The nanobody in this run covers a mostly helical patch of a kinesin light chain from Pentapetalae, a group of flowering plants. All structures are computed, and every outcome comes from comparing predicted interfaces rather than from an experiment.

Target: MALDDKVMEKMRIDLAELLHVVGRAQEGRMLLEECLLISERFKGKEHPSLVPHLVNLATSYSRSKNFAEAERLLRISLQILMKTVPPDDPSITFPMLNLAVTLYNLHRDEEAEKLALDVLSIREKAFGKESLPVGEALDCLVSIQTRLEKGESELVELLKRVLKVQEKAFGHDSEEVMETLKKIVHYLDKMGVKTEKYPLQKRLSLLRNKHKQMAVY

Starting nanobody: QVQLQESGGGSVQPGGSLTLSCAASGYTRSIVITGWFRQAPGKENEGVAAIIIIGNIPTYADSVKGRFTISRDNAKDTVYLRMNSLKPEDTAIYYCASLTERYNFGHRPAYWGQGTQVTVSS

This is the structural model for those sequences.
Amino acid sequence: MALDDKVMEKMRIDLAELLHVVGRAQEGRMLLEECLLISERFKGKEHPSLVPHLVNLATSYSRSKNFAEAERLLRISLQILMKTVPPDDPSITFPMLNLAVTLYNLHRDEEAEKLALDVLSIREKAFGKESLPVGEALDCLVSIQTRLEKGESELVELLKRVLKVQEKAFGHDSEEVMETLKKIVHYLDKMGVKTEKYPLQKRLSLLRNKHKQMAVY
Amino acid sequence: QVQLQESGGGSVQPGGSLTLSCAASGYTRSIVITGWFRQAPGKENEGVAAIIIIGNIPTYADSVKGRFTISRDNAKDTVYLRMNSLKPEDTAIYYCASLTERYNFGHRPAYWGQGTQVTVSS
């Protein structure tokens, strides 16, 4: 495909996003399907270039709460990658994490946890334990393990890792850090761990005052 | 990081007009799309209009087509929603939100404003 066709592909994806934003999701999905069909016609049904289009279409179905169709598309994308890249290649983790989220929405939490743990392991090796891609996997894992009713101590450990990633990526005073601190304080309070809770609660109070002042101005 | 601030809300009678503004600050070069969403009492949040920043390409929900116009001032990092022929069902808190450049559809942080109230009543 020529360079001009890549421009048209980008335009279809951006327009699909706009259409979803304004509640015209079916029209947007047709554009995403068109991207997939063009890529299939040009490259064949098993080419890795299909993977972004399969994931985009799966995301469209997820926004419409059609998680069964999203799962189907994500598994096709993973089948393609398993044939073309090593099983520990970081590119596999993008559809794999989306599948974990999809399975979580289908209430298949143990299966979702296994995938999220696999994603976490691959991303740690590829990008480092404090990287943003690892933080995204950890955040997904926290949600899954909360519903699986894992112990508060384990959840606090994961949340502390998320916090460290967010501090590095977004700064110590970011809204992301504030939200994660709320979760940590909540679980420490439930555990009765006062000595660890109080410094974080004090930090959270200072951040709330900062964000309150910015919201007023 | 990007901050968004809405303004221009208020009360009008049916058939009236209002113009909302969404001023962006911070790392605004990362913004690809800005949209307006609204939440009426007891209803879900819905998108009403959005614009692709490069080229100022707009789109609209069916419920507001022909009545609302989204536009952007290229020099000011400000997106406007001109609302004409307002109806009581347009009563809602209106939020602007911005999507930043990411590689894939639908999986990116959105920055949200605090909201501005629009009330349409006789």

Numbering runs sequentially along each chain, not by an antibody scheme. At the start, the binder's CDR1, CDR2 and framework cover target Leu18, Val21 and Val22, while CDR3 reaches across target Glu17 toward Asn56 and Ser60. Each trial is built on, and compared with, the best design so far, called the working design.

## Trial 1: G55S and R108K

Neither binder Gly55 in CDR2 nor Arg108 in CDR3 keeps up any contact with the target. The variant comes out ahead in the prediction and becomes the working design. Ser55 and Lys108 also stay clear of the target, so contacts don't explain the gain.

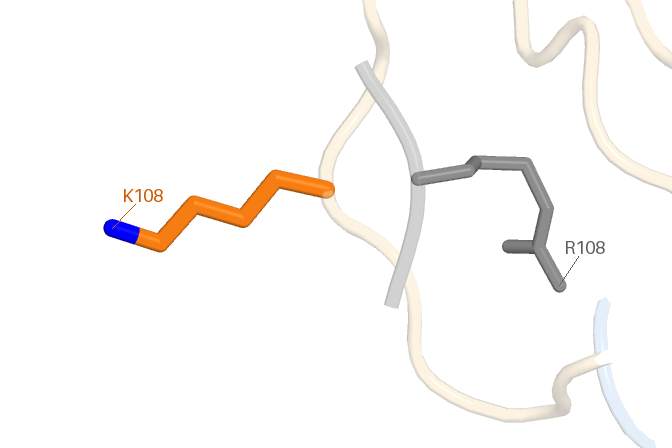
R108K, with the old binder overlaid on the new pose and no target residue near enough to draw; close-ups show old side chains gray, new ones orange and target residues blue. The close-ups each come from a single predicted structure, whose polar contacts are dashed; the text counts only contacts that most of the models share.

## Trial 2: L99R and G106L

Both CDR3 sites meet target Glu17, Leu99 by side-chain contact and Gly106 by a backbone hydrogen bond. The pair ranks far lower and is dropped. No reliable placement emerges. Two larger side chains may crowd Glu17, but their effects can't be separated.

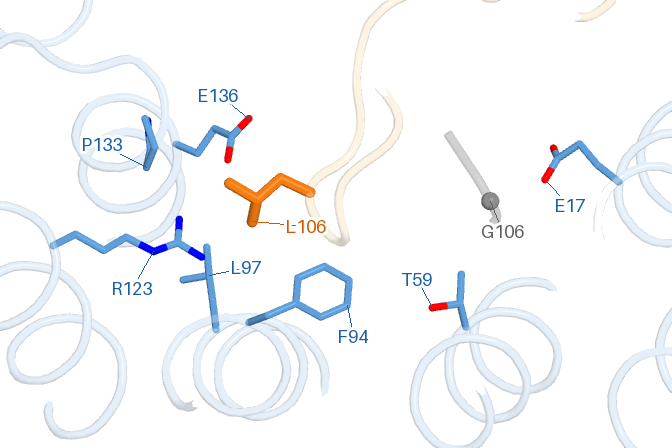
G106L overlaid on the earlier pose, with target Glu17, Thr59 and Phe94.

## Trial 3: R102S, F105W and G106H

Binder Arg102 grazes target Lys10, Gly106 bonds to target Glu17, and Phe105 nestles among target Ala16, His20, Leu32, Asn56 and their neighbors. This variant falls far behind in the prediction and is discarded. Its pose is uncertain; perhaps the Phe105 site cannot take a larger ring with histidine alongside.

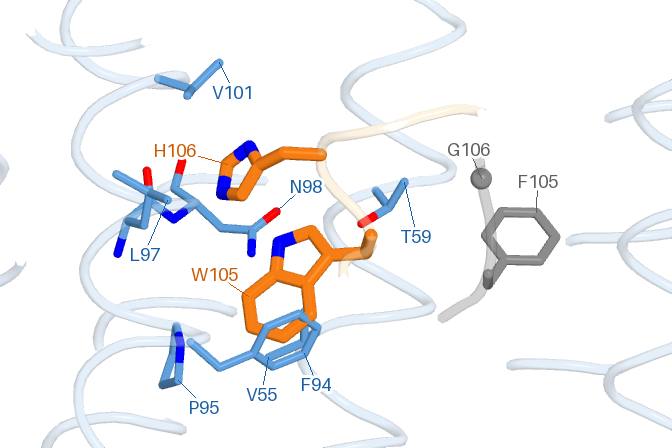
F105W and G106H overlaid on the earlier pose, with target Thr59, Phe94 and Leu97.

## Trial 4: R102Y and N104L

Binder Arg102 only brushes target Lys10, while Asn104 rests against target Phe94. Predicted binding is weaker, so the working design stays. Tyr102 reaches target Leu132 and Phe170 and hydrogen-bonds to Glu136, but Leu104 leaves Phe94. The backbone bonds from binder Phe105 and Gly106 also disappear, suggesting that the new contacts cost the loop its grip.

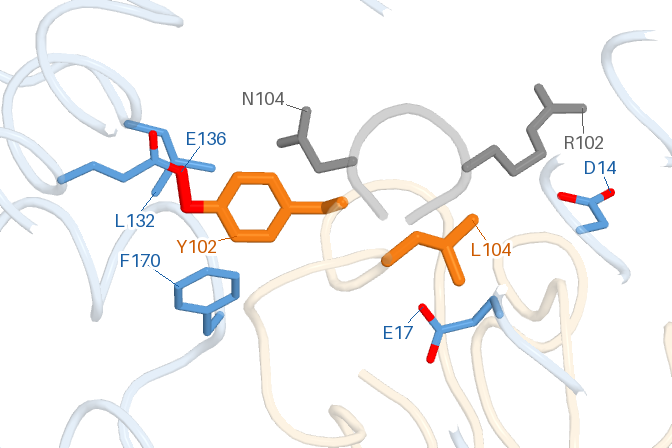
N104L and R102Y, with the old binder overlaid on the new pose, near target Asp14, Glu136 and Phe170.

## Trial 5: I33V and G106A

Ile33 in CDR1 lies against target Glu17 and Leu18, and binder Gly106 bonds to that same glutamate. The result ranks far lower and is set aside. With no trustworthy pose, the cause is open, though valine would offer Leu18 less hydrophobic surface.

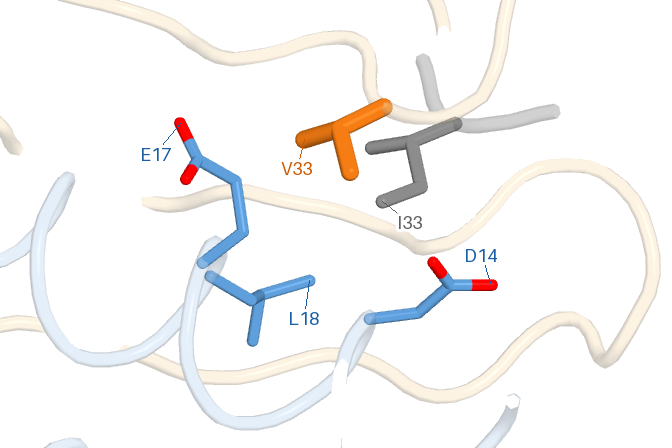
I33V with target Asp14, Glu17 and Leu18.

## Trial 6: I51V and L99I

Binder Ile51 skims target Leu18, and Leu99 leans on target Glu17. The ranking is about level, and the working design is unchanged. Val51 still skims Leu18, while Ile99 lightly meets target Glu17 and Val21. Similar aliphatic side chains seem tolerated here.

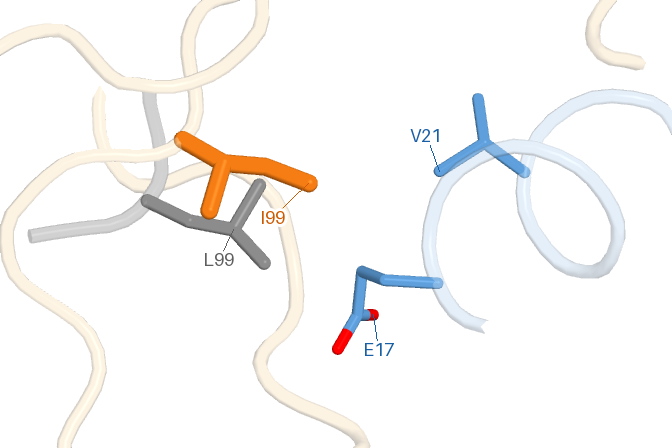
L99I with target Glu17 and Val21.

## Trial 7: T59N and G106S

Binder Thr59 contacts target Leu18 and Val22 and hydrogen-bonds to Arg24, while binder Gly106 holds target Glu17. The variant is predicted to bind much more weakly and is rejected. No dependable pose is found. Asparagine lacks threonine's methyl group and may suit this greasy spot poorly, but Ser106 could also be responsible.

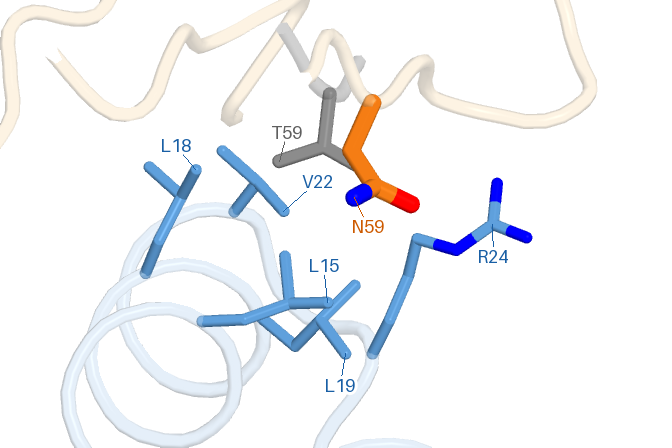
T59N with target Leu18, Val22 and Arg24.

## Trial 8: I51F, R102Y and N104D

Binder Ile51 and Arg102 make glancing contact with target Leu18 and Lys10 respectively, and Asn104 sits on target Phe94. These edits come out far behind in the prediction and are not kept. The binder cannot be placed with confidence. Added bulk at 51 or a negative charge beside Phe94 could each contribute.

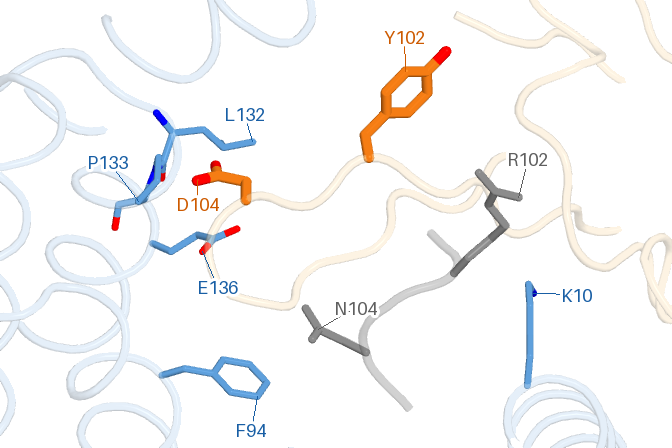
R102Y and N104D overlaid on the earlier pose, with target Lys10, Phe94 and Glu136.

## Trial 9: V32R and G106L

Val32 in CDR1 just reaches target Asp14, and binder Gly106 contributes its backbone bond to target Glu17. Together the edits rank higher, and both enter the working design.

Arg32 forms a salt bridge with Glu17. Leu106 keeps the backbone bond, adds another to target Arg63, and fits against target Glu17, His20, Thr59 and Arg63. Charge pairing and a better-filled surface probably outweigh the loss of binder Phe105's bond to target Asn56. Leucine can evidently fit at 106, which casts suspicion on L99R in trial 2, although Arg32 was absent then.

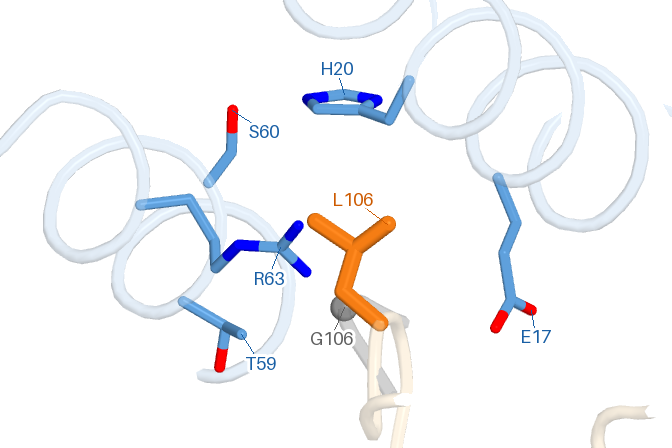
G106L with target Glu17, His20, Thr59, Ser60 and Arg63.

## Trial 10: L99R, Y103R and N104L

Binder Leu99 now only grazes target Glu17, Tyr103 lies on target Leu132 and Glu136, and Asn104 meets target Phe94. The trio ranks far lower and is abandoned. Arg99 pairs with Glu17 but approaches the positive target Arg63, and Arg103 and Leu104 find no lasting partners. The pose moves and binder Phe105 loses contacts, possibly in part through that repulsion.

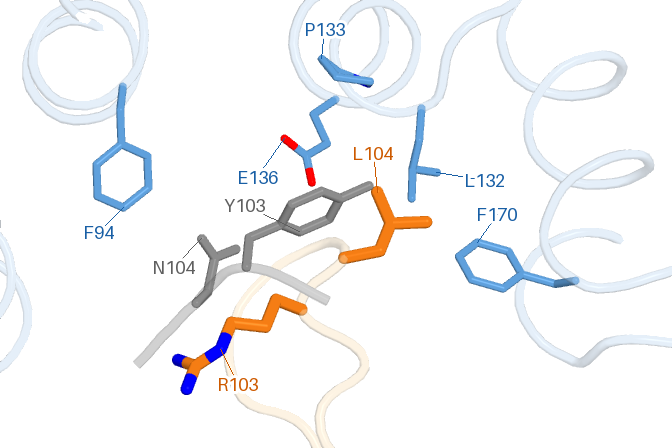
Y103R and N104L with target Phe94, Leu132 and Glu136.

## Trial 11: L99R and A110F

Binder Leu99 and Ala110 sit at the fringes of target Glu17 and Glu176 respectively. The prediction puts this variant behind, so neither edit stays. Phe110 gains target Val21, and Arg99 again bridges to Glu17 near target Arg63. The binder shifts, pulling Phe105 off target Ile13, Ala16 and Glu17, which likely costs more than the additions bring.

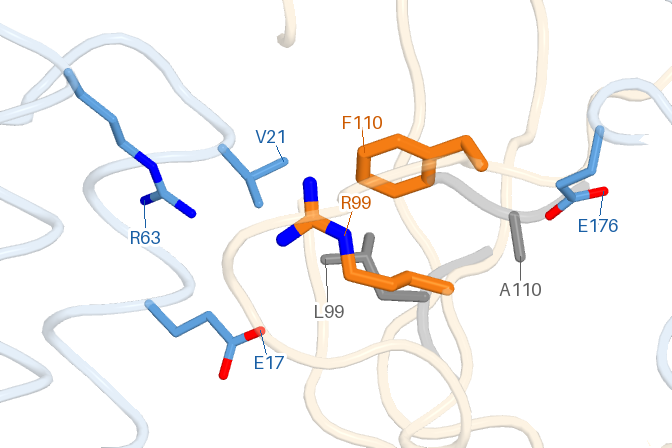
L99R and A110F with target Glu17, Val21, Arg63 and Glu176.

## Trial 12: I52Q and L106Q

Binder Ile52 covers target Asp14 and Leu18, while Leu106 spans target Glu17, His20, Thr59 and Arg63. The variant is predicted to bind more weakly and goes no further. Gln52 keeps its neighbors and adds a hydrogen bond to Asp14, but Gln106 loses contact, and binder Phe105 moves to target Val101 and Cys140. Leucine's hydrophobic bulk probably helps seat the loop.

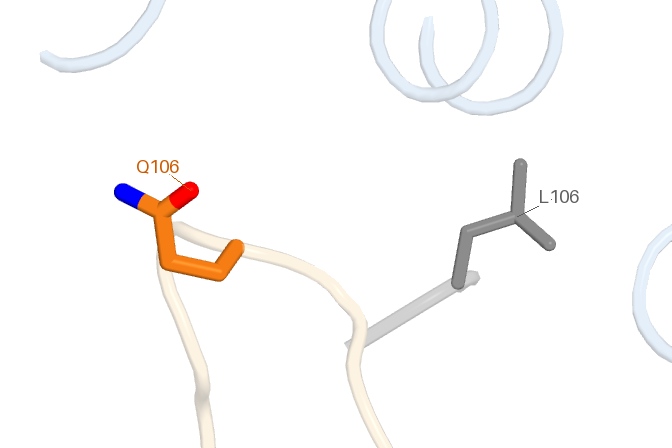
L106Q, with the old binder overlaid on the new pose and no target residue within drawing range.

## Trial 13: I52S, N56G and Y103R

Binder Ile52 contacts target Asp14 and Leu18, Asn56 has no regular partner, and Tyr103 rests on target Leu132 and Glu136. Binding is predicted to be tighter, and all three edits join the working design.

Ser52 only brushes Leu18, and Gly56 and Arg103 make no stable contacts. However, binder Ile57 now settles on Leu18, binder Thr59 hydrogen-bonds to that leucine's backbone, and Leu106 gains target Ser60. Smaller side chains may let CDR2 sit more snugly, though no single edit can be credited.

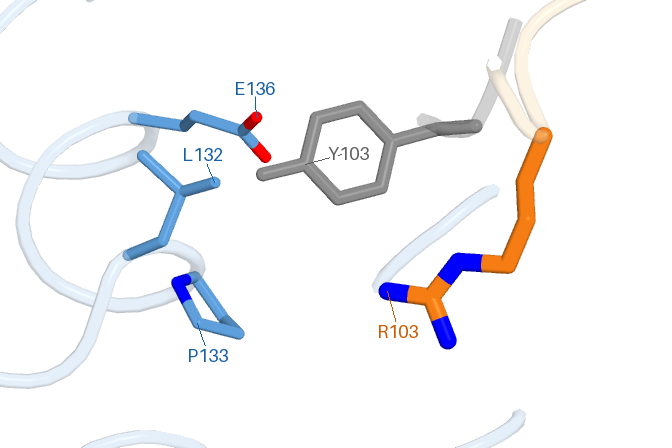
Y103R with target Leu132, Pro133 and Glu136.

## Trial 14: L99R and F105T

Binder Leu99 skims target Glu17 and Val21, and Phe105 is lodged among target Ile13, Ala16, Glu17, Leu32 and Asn56. This pair ranks lower and is left out. Arg99 again sits between target Glu17 and Arg63. In a shifted pose, Thr105 moves to target Glu136 and binder Leu106 leaves Glu17. Threonine is probably too small to replace the ring.

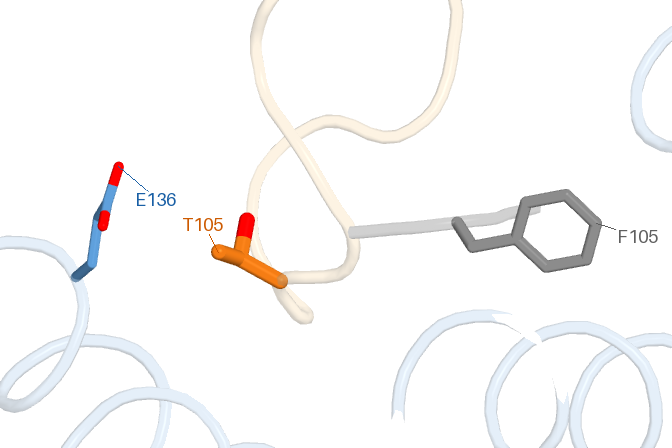
F105T, with the old binder overlaid on the new pose, beside target Glu136.

## Trial 15: R102Y, N104L and F105T

Binder Arg102 grazes target Phe170, Asn104 contacts target Phe94, and Phe105 fills its site by target Ala16 and Leu32. The variant comes out behind in the prediction, leaving the working design in place. Tyr102 meets Phe170 and Leu104 meets target Glu136, but Thr105 holds nothing and the binder slides. This happens without Arg99, strengthening the case that the ring anchors CDR3.

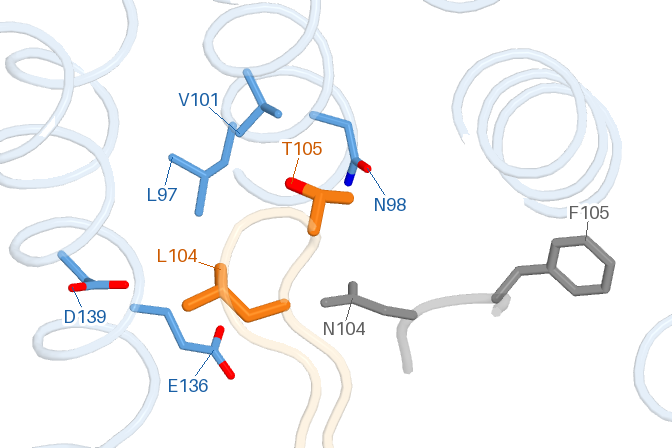
F105T and N104L, with the old binder overlaid on the new pose, near target Leu97, Val101 and Glu136.

## Trial 16: L99R and N104L

Binder Leu99 lightly touches target Glu17 and Val21, and Asn104 lies against target Phe94. Weaker binding is predicted, and both edits are dropped. Leu104 keeps Phe94, while Arg99 forms its salt bridge near target Arg63. Binder Leu106 loses target Glu17 and Ser60, so the arginine may be competing with it for the glutamate.

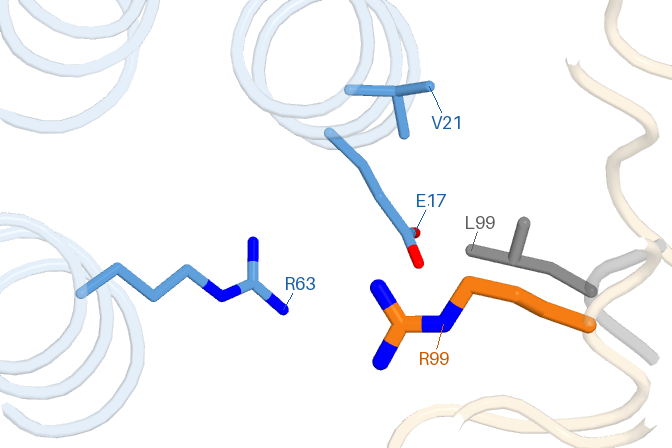
L99R with target Glu17, Val21 and Arg63.

## Trial 17: I33L and F105L

Binder Ile33 rests on target Glu17 and Leu18, and Phe105 occupies the site lined by target Ile13, Ala16 and Leu32. The variant ranks far lower and is not adopted. Leu33 keeps both contacts, but the pose shifts, Leu105 ends up on target Leu97, and binder Leu106 loses its bond to Glu17. Hydrophobicity alone seems insufficient at 105; the flat ring's shape probably matters.

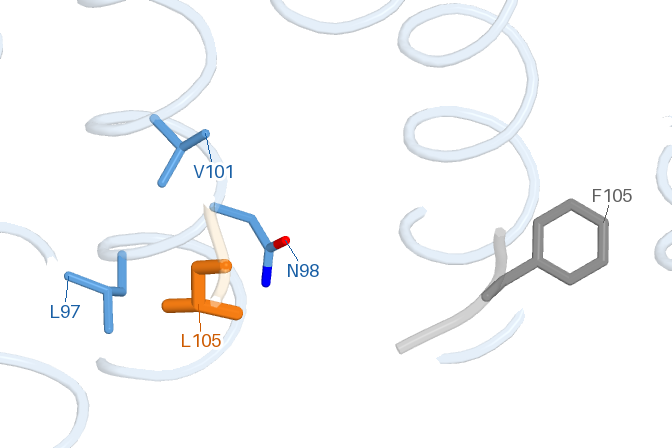
F105L, with the old binder overlaid on the new pose, near target Leu97, Asn98 and Val101.

## The overall result

The best design comes from trial 13 and carries V32R, I52S, G55S, N56G, Y103R, G106L and R108K. It ranks far higher than the start, with a moderately confident predicted interface.

Final nanobody: QVQLQESGGGSVQPGGSLTLSCAASGYTRSIRITGWFRQAPGKENEGVAAISIISGIPTYADSVKGRFTISRDNAKDTVYLRMNSLKPEDTAIYYCASLTERRNFLHKPAYWGQGTQVTVSS

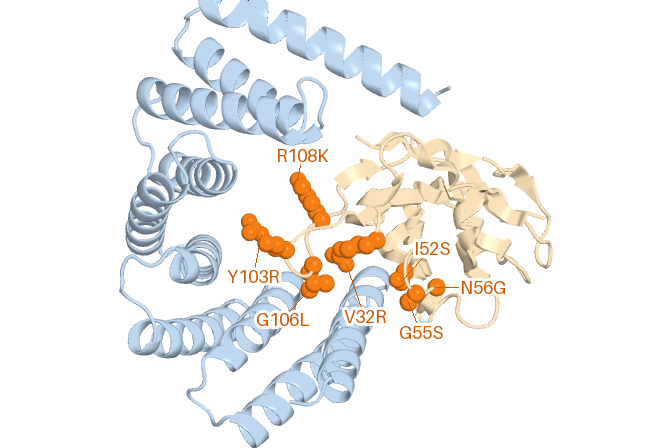
The final complex, target pale blue and binder pale orange, with side chains that differ from the start as orange spheres.

## What this target wants

The predictions favor a binder gripping the helix around target Glu17 and Leu18. In CDR3, they favor phenylalanine at 105 beside target Ala16 and Leu32, leucine at 106 with its backbone bonded to target Glu17 and Arg63, and asparagine at 104 against target Phe94. Binder Arg32 supplies Glu17's charge partner. Binder Ile33, Phe37, Ala50, Ile57 and Thr59 provide mostly nonpolar cover for target Leu18, Val21 and Val22, with small residues at binder 52 and 56 accompanying the best fit.

The predictions favor keeping binder 99 aliphatic: every variant with arginine there ranks lower, and wherever a pose is available its salt bridge comes with a like charge nearby. They also argue against replacing binder Phe105 or Asn104, putting glutamine at 106, or gaining peripheral contacts at the expense of the central ones. Since edits always came in groups, each of these preferences is an inference.